The starting design is an antibody Fv that sits on a patch made mostly of loops on the Ig-like domain of the rat immunoglobulin mu Fc receptor. Every structure and verdict here comes from prediction, with no affinity ever measured.

Target: RLEVELGGSVFIECPLPQTHVRMYLCRQMTNPAICATVVSNIFVKKEYKRRVTLKPSLNKKLFLVEMTQLTKDDEGIYACGVGTNTDLGKTQKVTLNV

Starting design: VH: DVQLQESGPGLVKPSQSLSLTCSVTGYDEDEENDFNWIRQFPGNKLEWMGYIFNGVLISYNPSLKNRVSITRDTSKNQFFLKLNSVTAEDTARYYCTRGSDYGHYWGQGTLVTVSA VL: DIVMTQSQKFMSTSVGDRVSITCKASQNVDNGLAWYQQKPGQSPKLLIYSASNRYTGVPDRFTGSGSGTDFTLTINNMKSEDLADYFCQQRYSLPKTFGAGTKLELK

Predicted complex (target, then binder):
Amino acid sequence: RLEVELGGSVFIECPLPQTHVRMYLCRQMTNPAICATVVSNIFVKKEYKRRVTLKPSLNKKLFLVEMTQLTKDDEGIYACGVGTNTDLGKTQKVTLNV
Amino acid sequence: DVQLQESGPGLVKPSQSLSLTCSVTGYDEDEENDFNWIRQFPGNKLEWMGYIFNGVLISYNPSLKNRVSITRDTSKNQFFLKLNSVTAEDTARYYCTRGSDYGHYWGQGTLVTVSA
Amino acid sequence: DIVMTQSQKFMSTSVGDRVSITCKASQNVDNGLAWYQQKPGQSPKLLIYSASNRYTGVPDRFTGSGSGTDFTLTINNMKSEDLADYFCQQRYSLPKTFGAGTKLELK
């Protein structure tokens, strides 16, 4: 659970158990069965472009997602981990309050 | 609305290559996607052949990797399968599939028969 | 390669029955298991992903259970439109692999 001021930034620490996999952050939608990709190591959704970045830290076995310029519209439940859109694997959930 | 359509020759001679095209319509550039080739043999057995993930990450079934290649033409929204040195055992219905955050889609499949 | 075994190729059933289809993995696949339905003349359709999550539009009479190596697809209150082939697929490690399928038939 993370608390951030309007216009602020947050770092989300996500598990990275191995290299050469898809690592992602997705946002849980109104339908909780859907987690819409915000960013992955090869993709950034347009609405988050230039304000969301993903950086691996292999020596710590984690990756970081930075979200900047946060607004009330960014509040919600996010999940991150390694896996595909259709098989997310083990996830770490983060609640973001702005 | 997302649609996938496989196309290619229905008959291929042994030792030649089969080449298939997956044409995709209705896809959203603002989504991350994986595109797979899957085949179904007579008797209904399914085999994953490989995928191309968001156009950049490619992986093949090791049983096929020396014979299979998957490529993309982004200007035409097309994905391609090439399978070299075919035999009668490659006779199957070939499907392309798409996975995204919101859906999982299969084409109708195209039958490829390998026969002299 | 991880081998997925569906030990029954055919199962006879009746409308209204509770039907359980099993799938066993040769190695641990955690919850990386999907179930597909294929009706005659159609492409396979995703029913269950991550072992127990119903895909959008799938009736709640379909339930997936299990983890690790032993998985079950259960159909409660079997309907005639559920007569189909059912396949499991592990998506935990590459290559992705399918079970040989289970065909539901009327008694």

Residues marked HC or LC belong to the binder's heavy or light chain, numbered sequentially along each. All others are the target's.

In CDR-H1, HC Asp30 forms a salt bridge with Lys45 and hydrogen bonds to the backbone of Lys46, while HC Glu32 pairs with Arg22 and bonds to Ser40 and Asn85. CDR-H2 gathers around Ile42. From CDR-H3, HC Asp101 bonds to Thr37 and Asn85, and from CDR-L3, LC Arg91 lies against Thr86 and Asp87.

What happens if we mutate HC aspartate 30 to arginine, asparagine 54 to isoleucine, glycine 99 to proline and aspartate 101 to proline?

Result: The score is essentially unchanged, and we keep the starting design. The Lys45 salt bridge from HC position 30 disappears, as do the hydrogen bonds from HC positions 54 and 101. However, HC Glu31 takes over Lys45 and HC Glu32 picks up Thr37, so neighboring acids may be compensating.

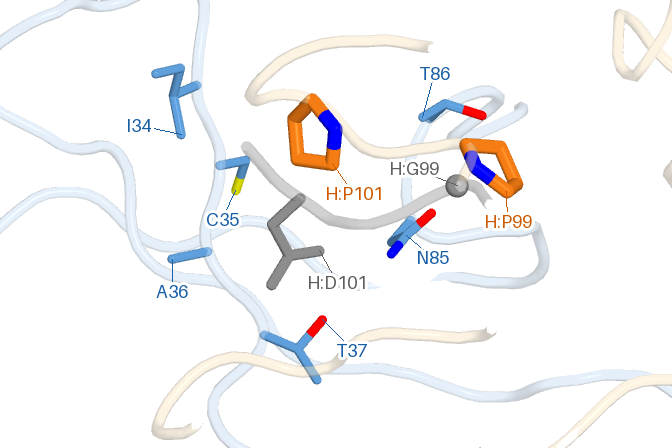
HC aspartate 101 to proline and glycine 99 to proline near Thr37, Asn85 and Thr86, with old side chains gray, new ones orange and target residues blue. Throughout, dashed lines are the polar contacts of just the one model drawn; a bond that most other predictions lack is treated as absent in the text.

How about HC glutamate 32 to tyrosine with aspartate 34 to asparagine?

Result: Predicted affinity falls sharply. HC Asp34 only grazes Asn85, whereas HC Glu32 holds Arg22, Ser40 and Asn85 together. The variant has no reliable pose to inspect, but replacing that carboxylate with a bulky neutral ring is the likelier cause.

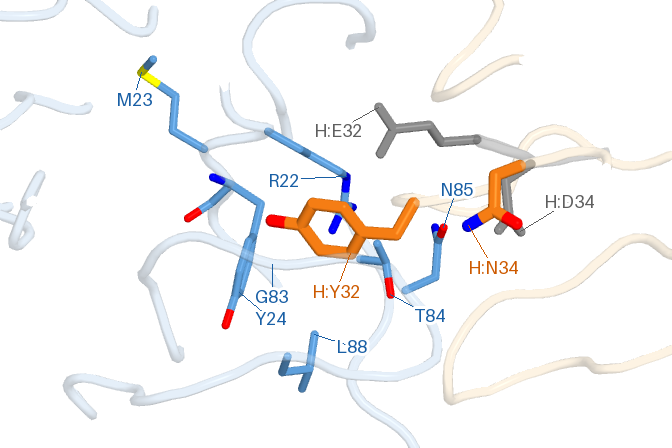
HC glutamate 32 to tyrosine and aspartate 34 to asparagine, overlaid on the earlier pose near Arg22, Thr84 and Asn85.

What do we get from HC glycine 99 to glutamate and LC tyrosine 49 to phenylalanine?

Result: This design is superior by the score and becomes the best so far. Without its hydroxyl, framework residue LC 49 gives up a bond to the Ala33 backbone and rests on Thr86, while LC Ser50 gains a bond to Asp87. HC Glu99, like the glycine, makes only slight contact. The light chain may sit better, though neither mutation is tested alone.

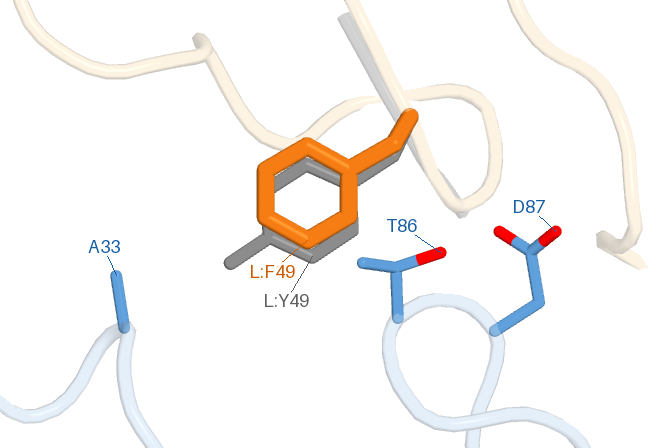
LC tyrosine 49 to phenylalanine beside Ala33, Thr86 and Asp87.

What if we combine HC phenylalanine 53 to aspartate, asparagine 54 to tryptophan and valine 56 to leucine with LC serine 50 to leucine?

Result: Predicted affinity falls. HC Asp53 gains a salt bridge to Arg22, but HC Trp54 loses the bond to the Ile42 backbone and HC Leu56 drifts out of contact. LC Leu50 has no hydroxyl and loses the serine's bonds to Thr86 and Asp87. One new charge pair apparently cannot cover these losses.

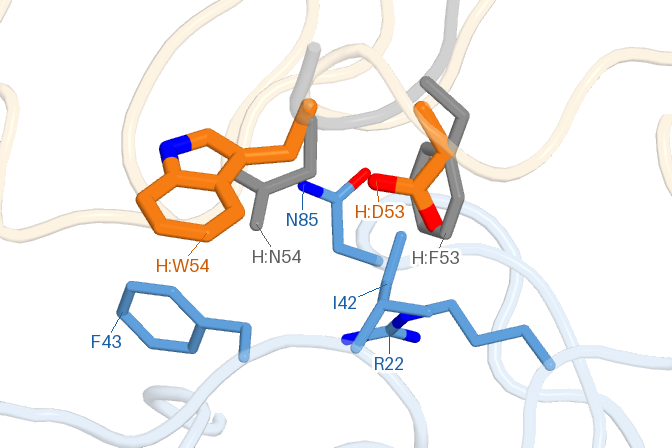
HC phenylalanine 53 to aspartate and asparagine 54 to tryptophan near Arg22, Ile42 and Phe43.

And HC asparagine 54 to proline on its own?

Result: It is inferior by the score. The asparagine bonds to Ile42 and lies against Phe43, and proline keeps neither contact. Since isoleucine also gave up that bond in a design that held level, proline's restriction of the loop backbone may contribute.

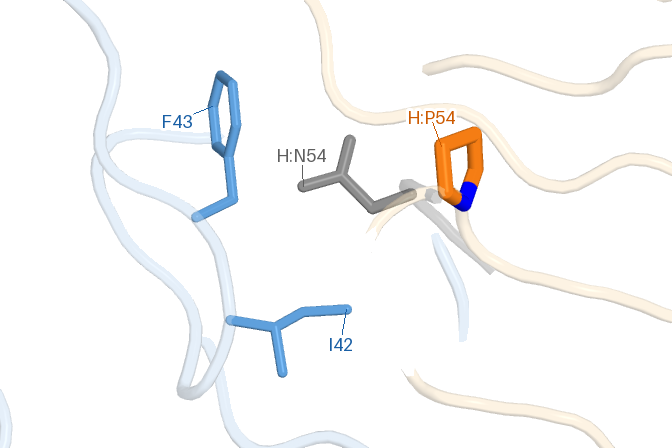
HC asparagine 54 to proline next to Ile42 and Phe43.

Where do HC asparagine 33 to tyrosine, aspartate 34 to glutamate and asparagine 54 to glycine take us, together with LC lysine 96 to arginine?

Result: Predicted affinity rises, and all four mutations carry forward. LC Arg96 forms a salt bridge with Asp87 that the lysine did not make, plausibly through the broader reach of its guanidinium group. HC Phe53 adds packing on Thr84 and HC Leu57 on Arg22, while the three mutated HC residues touch little or nothing. The design as a whole absorbs the loss of the HC Asn54 and LC Ser50 bonds, and a like-charge approach of HC Glu99 to Asp87.

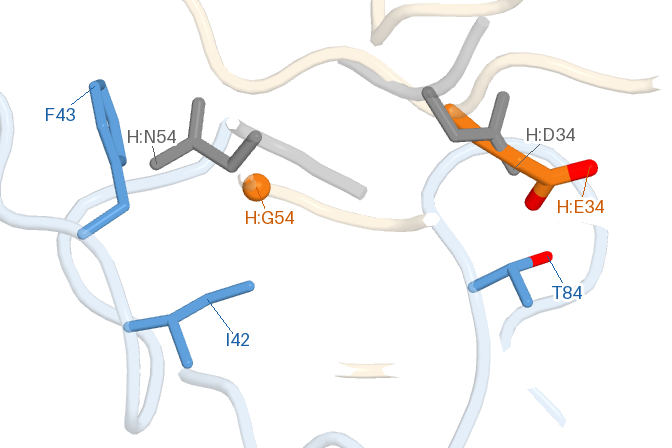
HC asparagine 54 to glycine and aspartate 34 to glutamate, with Ile42, Phe43 and Thr84.

What follows from HC aspartate 30 to glycine with LC serine 50 to asparagine?

Result: The design is far inferior by the score. LC position 50 just brushes Thr86 either way, but HC Gly30 loses the hold on Lys45 and Lys46, and HC Phe53 slips off Ile42. Unlike in the design with arginine here, no neighbor takes over Lys45, which may explain the difference.

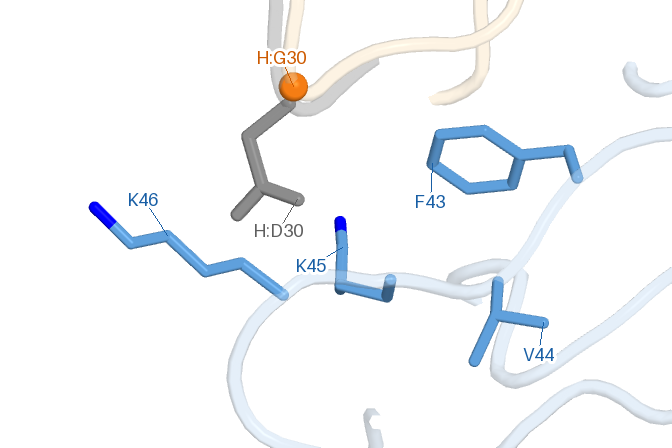
HC aspartate 30 to glycine near Phe43, Lys45 and Lys46.

What does one added methyl group do, in HC serine 100 to threonine?

Result: Predicted affinity rises, giving a new best design so far. Both side chains only skim Asn85 and Thr86, so direct contact does not explain the gain. LC Arg91 now packs against Thr86, suggesting that the branched threonine may help by shaping CDR-H3 and its surroundings.

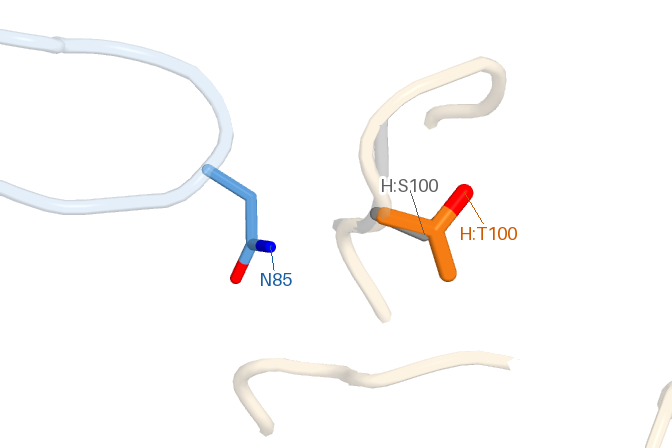
HC serine 100 to threonine beside Asn85.

How does HC phenylalanine 53 to leucine compare?

Result: It is level by the score and is not adopted. Leucine loses Ile42 but still covers Arg22 and Thr84, so an aliphatic side chain seems able to do the ring's main work.

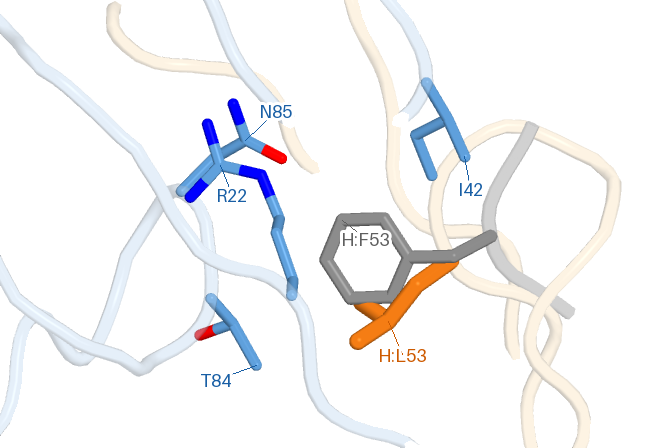
HC phenylalanine 53 to leucine among Arg22, Ile42 and Thr84.

What about HC phenylalanine 53 to histidine with aspartate 101 to asparagine?

Result: Predicted affinity falls. HC Asn101 keeps bonds to Thr37 and Asn85 and adds one to the Cys35 backbone. The more polar HC His53 also bonds to Asn85, but leaves Arg22 and Thr84, and LC Arg96 loses its salt bridge. New hydrogen bonds do not seem to replace that packing and charge pairing.

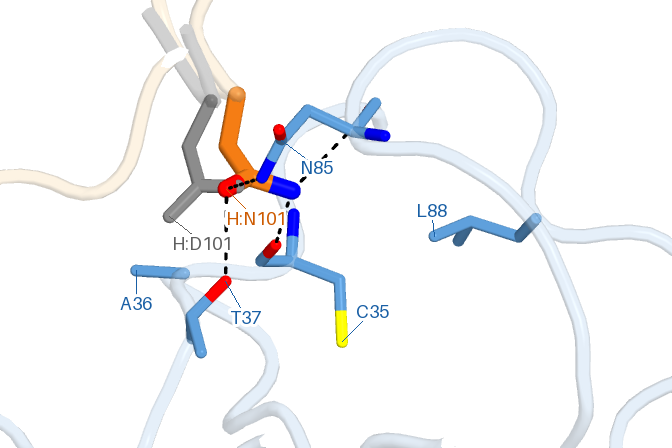
HC aspartate 101 to asparagine with Cys35, Ala36, Thr37 and Asn85.

What comes of HC tyrosine 33 to serine, aspartate 101 to histidine and histidine 104 to lysine, plus LC phenylalanine 49 to glutamine?

Result: This design is much inferior by the score. HC His101 lies against Ile34 and Ala36 without the aspartate's hydrogen bonds, and LC Gln49 leaves Thr86, although HC Lys104 reaches it. HC position 33 stays peripheral. The design with HC Pro101 survived losing those same bonds, so the damage may be cumulative.

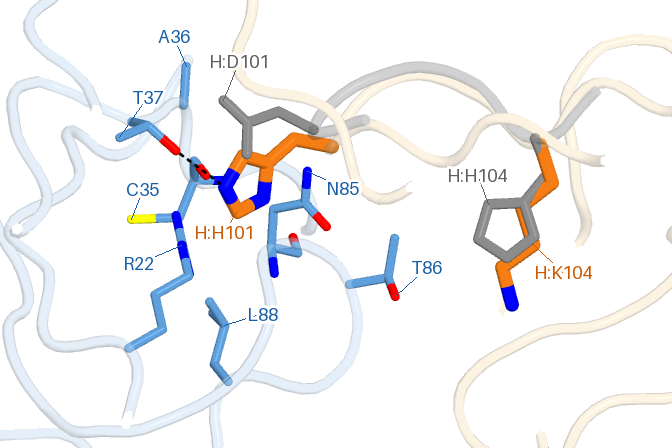
HC aspartate 101 to histidine and histidine 104 to lysine near Ala36, Thr37, Asn85 and Thr86.

What happens with HC glutamate 32 to leucine alone?

Result: Predicted affinity falls steeply. Leucine is similar in size but can neither pair with Arg22 nor bond to Ser40 and Asn85, and no dependable pose emerges. This single mutation shows how much the modelled interface relies on the glutamate.

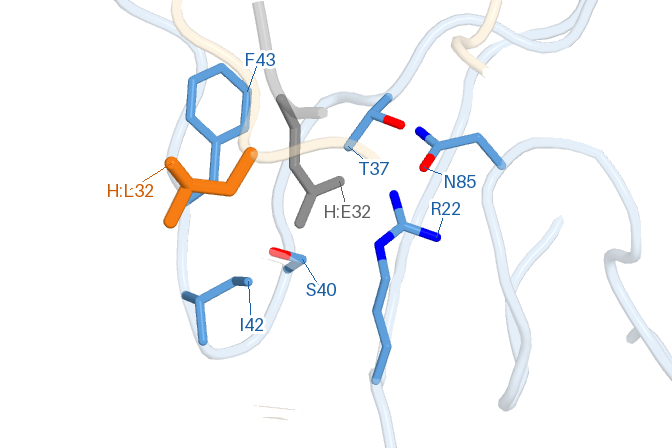
HC glutamate 32 to leucine among Arg22, Ser40, Phe43 and Asn85.

How do HC glutamate 32 to aspartate, phenylalanine 53 to tyrosine and glutamate 99 to glutamine fare alongside LC arginine 91 to isoleucine?

Result: The design is far inferior by the score. The shorter HC Asp32 keeps Arg22 and Ser40 but misses Asn85, HC Tyr53 retains only Arg22, and HC Gln99 drops the bond that the glutamate now makes to Thr86. Both LC position 91 and LC Arg96 lose their salt bridges to Asp87. That unpaired acid is a plausible culprit, but four mutations share the blame.

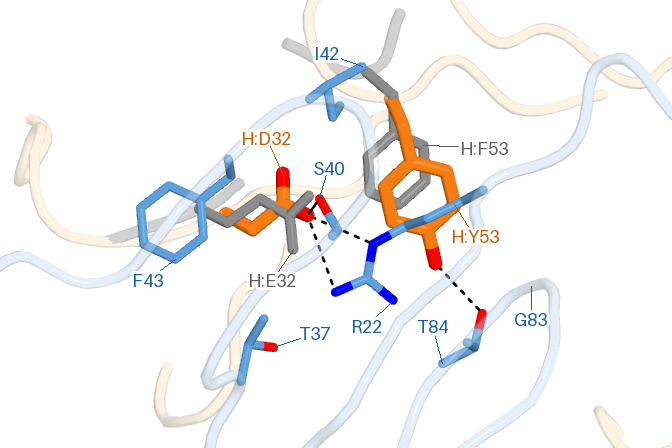
HC glutamate 32 to aspartate and phenylalanine 53 to tyrosine near Arg22, Ser40, Ile42 and Thr84.

What is the effect of HC tyrosine 51 to tryptophan?

Result: Predicted affinity holds steady, so the tyrosine stays. The larger ring reaches Thr84, which tyrosine does not, but LC Arg91 stops packing on Thr86. The two changes may cancel.

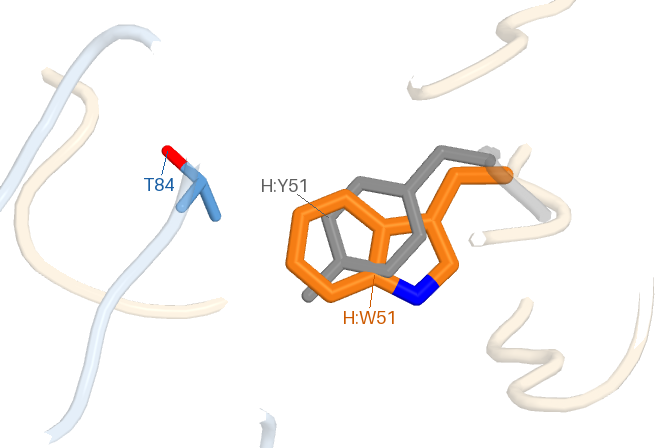
HC tyrosine 51 to tryptophan beside Thr84.

And if we mutate HC glutamate 32 to threonine and glutamate 34 to leucine?

Result: Predicted affinity falls a long way. HC Leu34 settles against Thr84, but the short, neutral HC Thr32 only packs on Thr37, abandoning Arg22, Ser40 and Asn85. HC Asp30 also loosens from Lys45. As with tyrosine and leucine at HC position 32, the missing carboxylate is the likeliest reason.

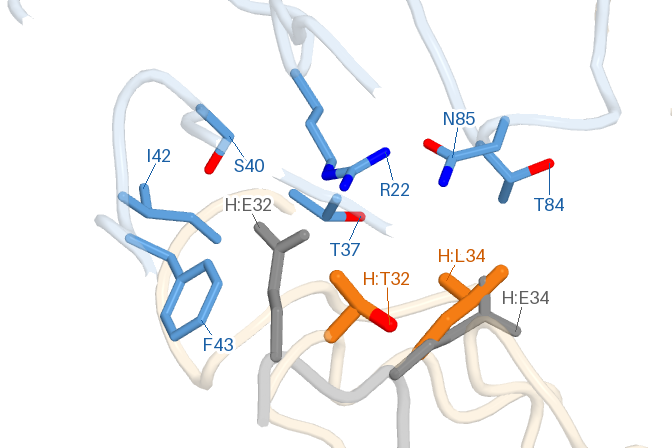
HC glutamate 32 to threonine and glutamate 34 to leucine, with Arg22, Thr37, Ser40 and Thr84.

The best design overall is the one that introduced HC Thr100. It also carries HC Tyr33, Glu34, Gly54 and Glu99, and LC Phe49 and Arg96. It is far superior to the start by the score, and its interface is predicted with confidence.

Final design: VH: DVQLQESGPGLVKPSQSLSLTCSVTGYDEDEEYEFNWIRQFPGNKLEWMGYIFGGVLISYNPSLKNRVSITRDTSKNQFFLKLNSVTAEDTARYYCTRETDYGHYWGQGTLVTVSA VL: DIVMTQSQKFMSTSVGDRVSITCKASQNVDNGLAWYQQKPGQSPKLLIFSASNRYTGVPDRFTGSGSGTDFTLTINNMKSEDLADYFCQQRYSLPRTFGAGTKLELK

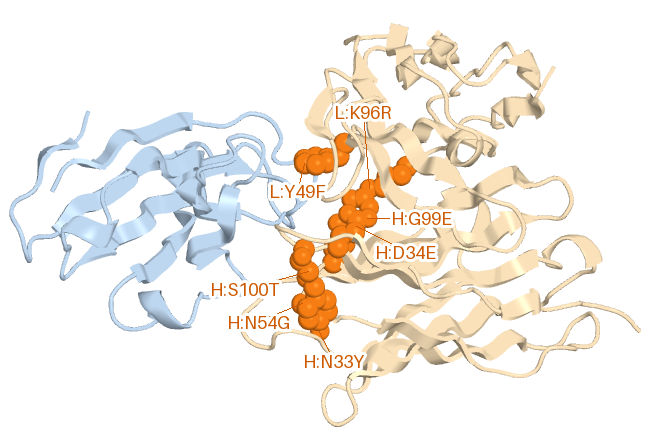
The final complex, with the target pale blue, the binder pale orange and side chains that differ from the start as orange spheres.

So what does this target want? The predictions favor matched charges at three sites: glutamate at HC 32 for Arg22, with the reach to bond Ser40 and Asn85; an acid at or beside HC 30 for Lys45; and arginines at LC 91 and 96 for Asp87. Between these, they favor phenylalanine or leucine at HC 53 over Arg22 and Thr84. The best design also uses HC Asp101 to bond Thr37 and Asn85, HC Tyr102 to cover Ile34 and Ala36, and LC Phe49 to rest on Thr86. Threonine is preferred to serine at HC 100, despite its light contact.

The predictions argue against a neutral residue at HC 32, proline at HC 54, and leaving Lys45 or Asp87 without a partner. They give no reward for extra bulk or hydrogen bonds that come at the cost of those anchors.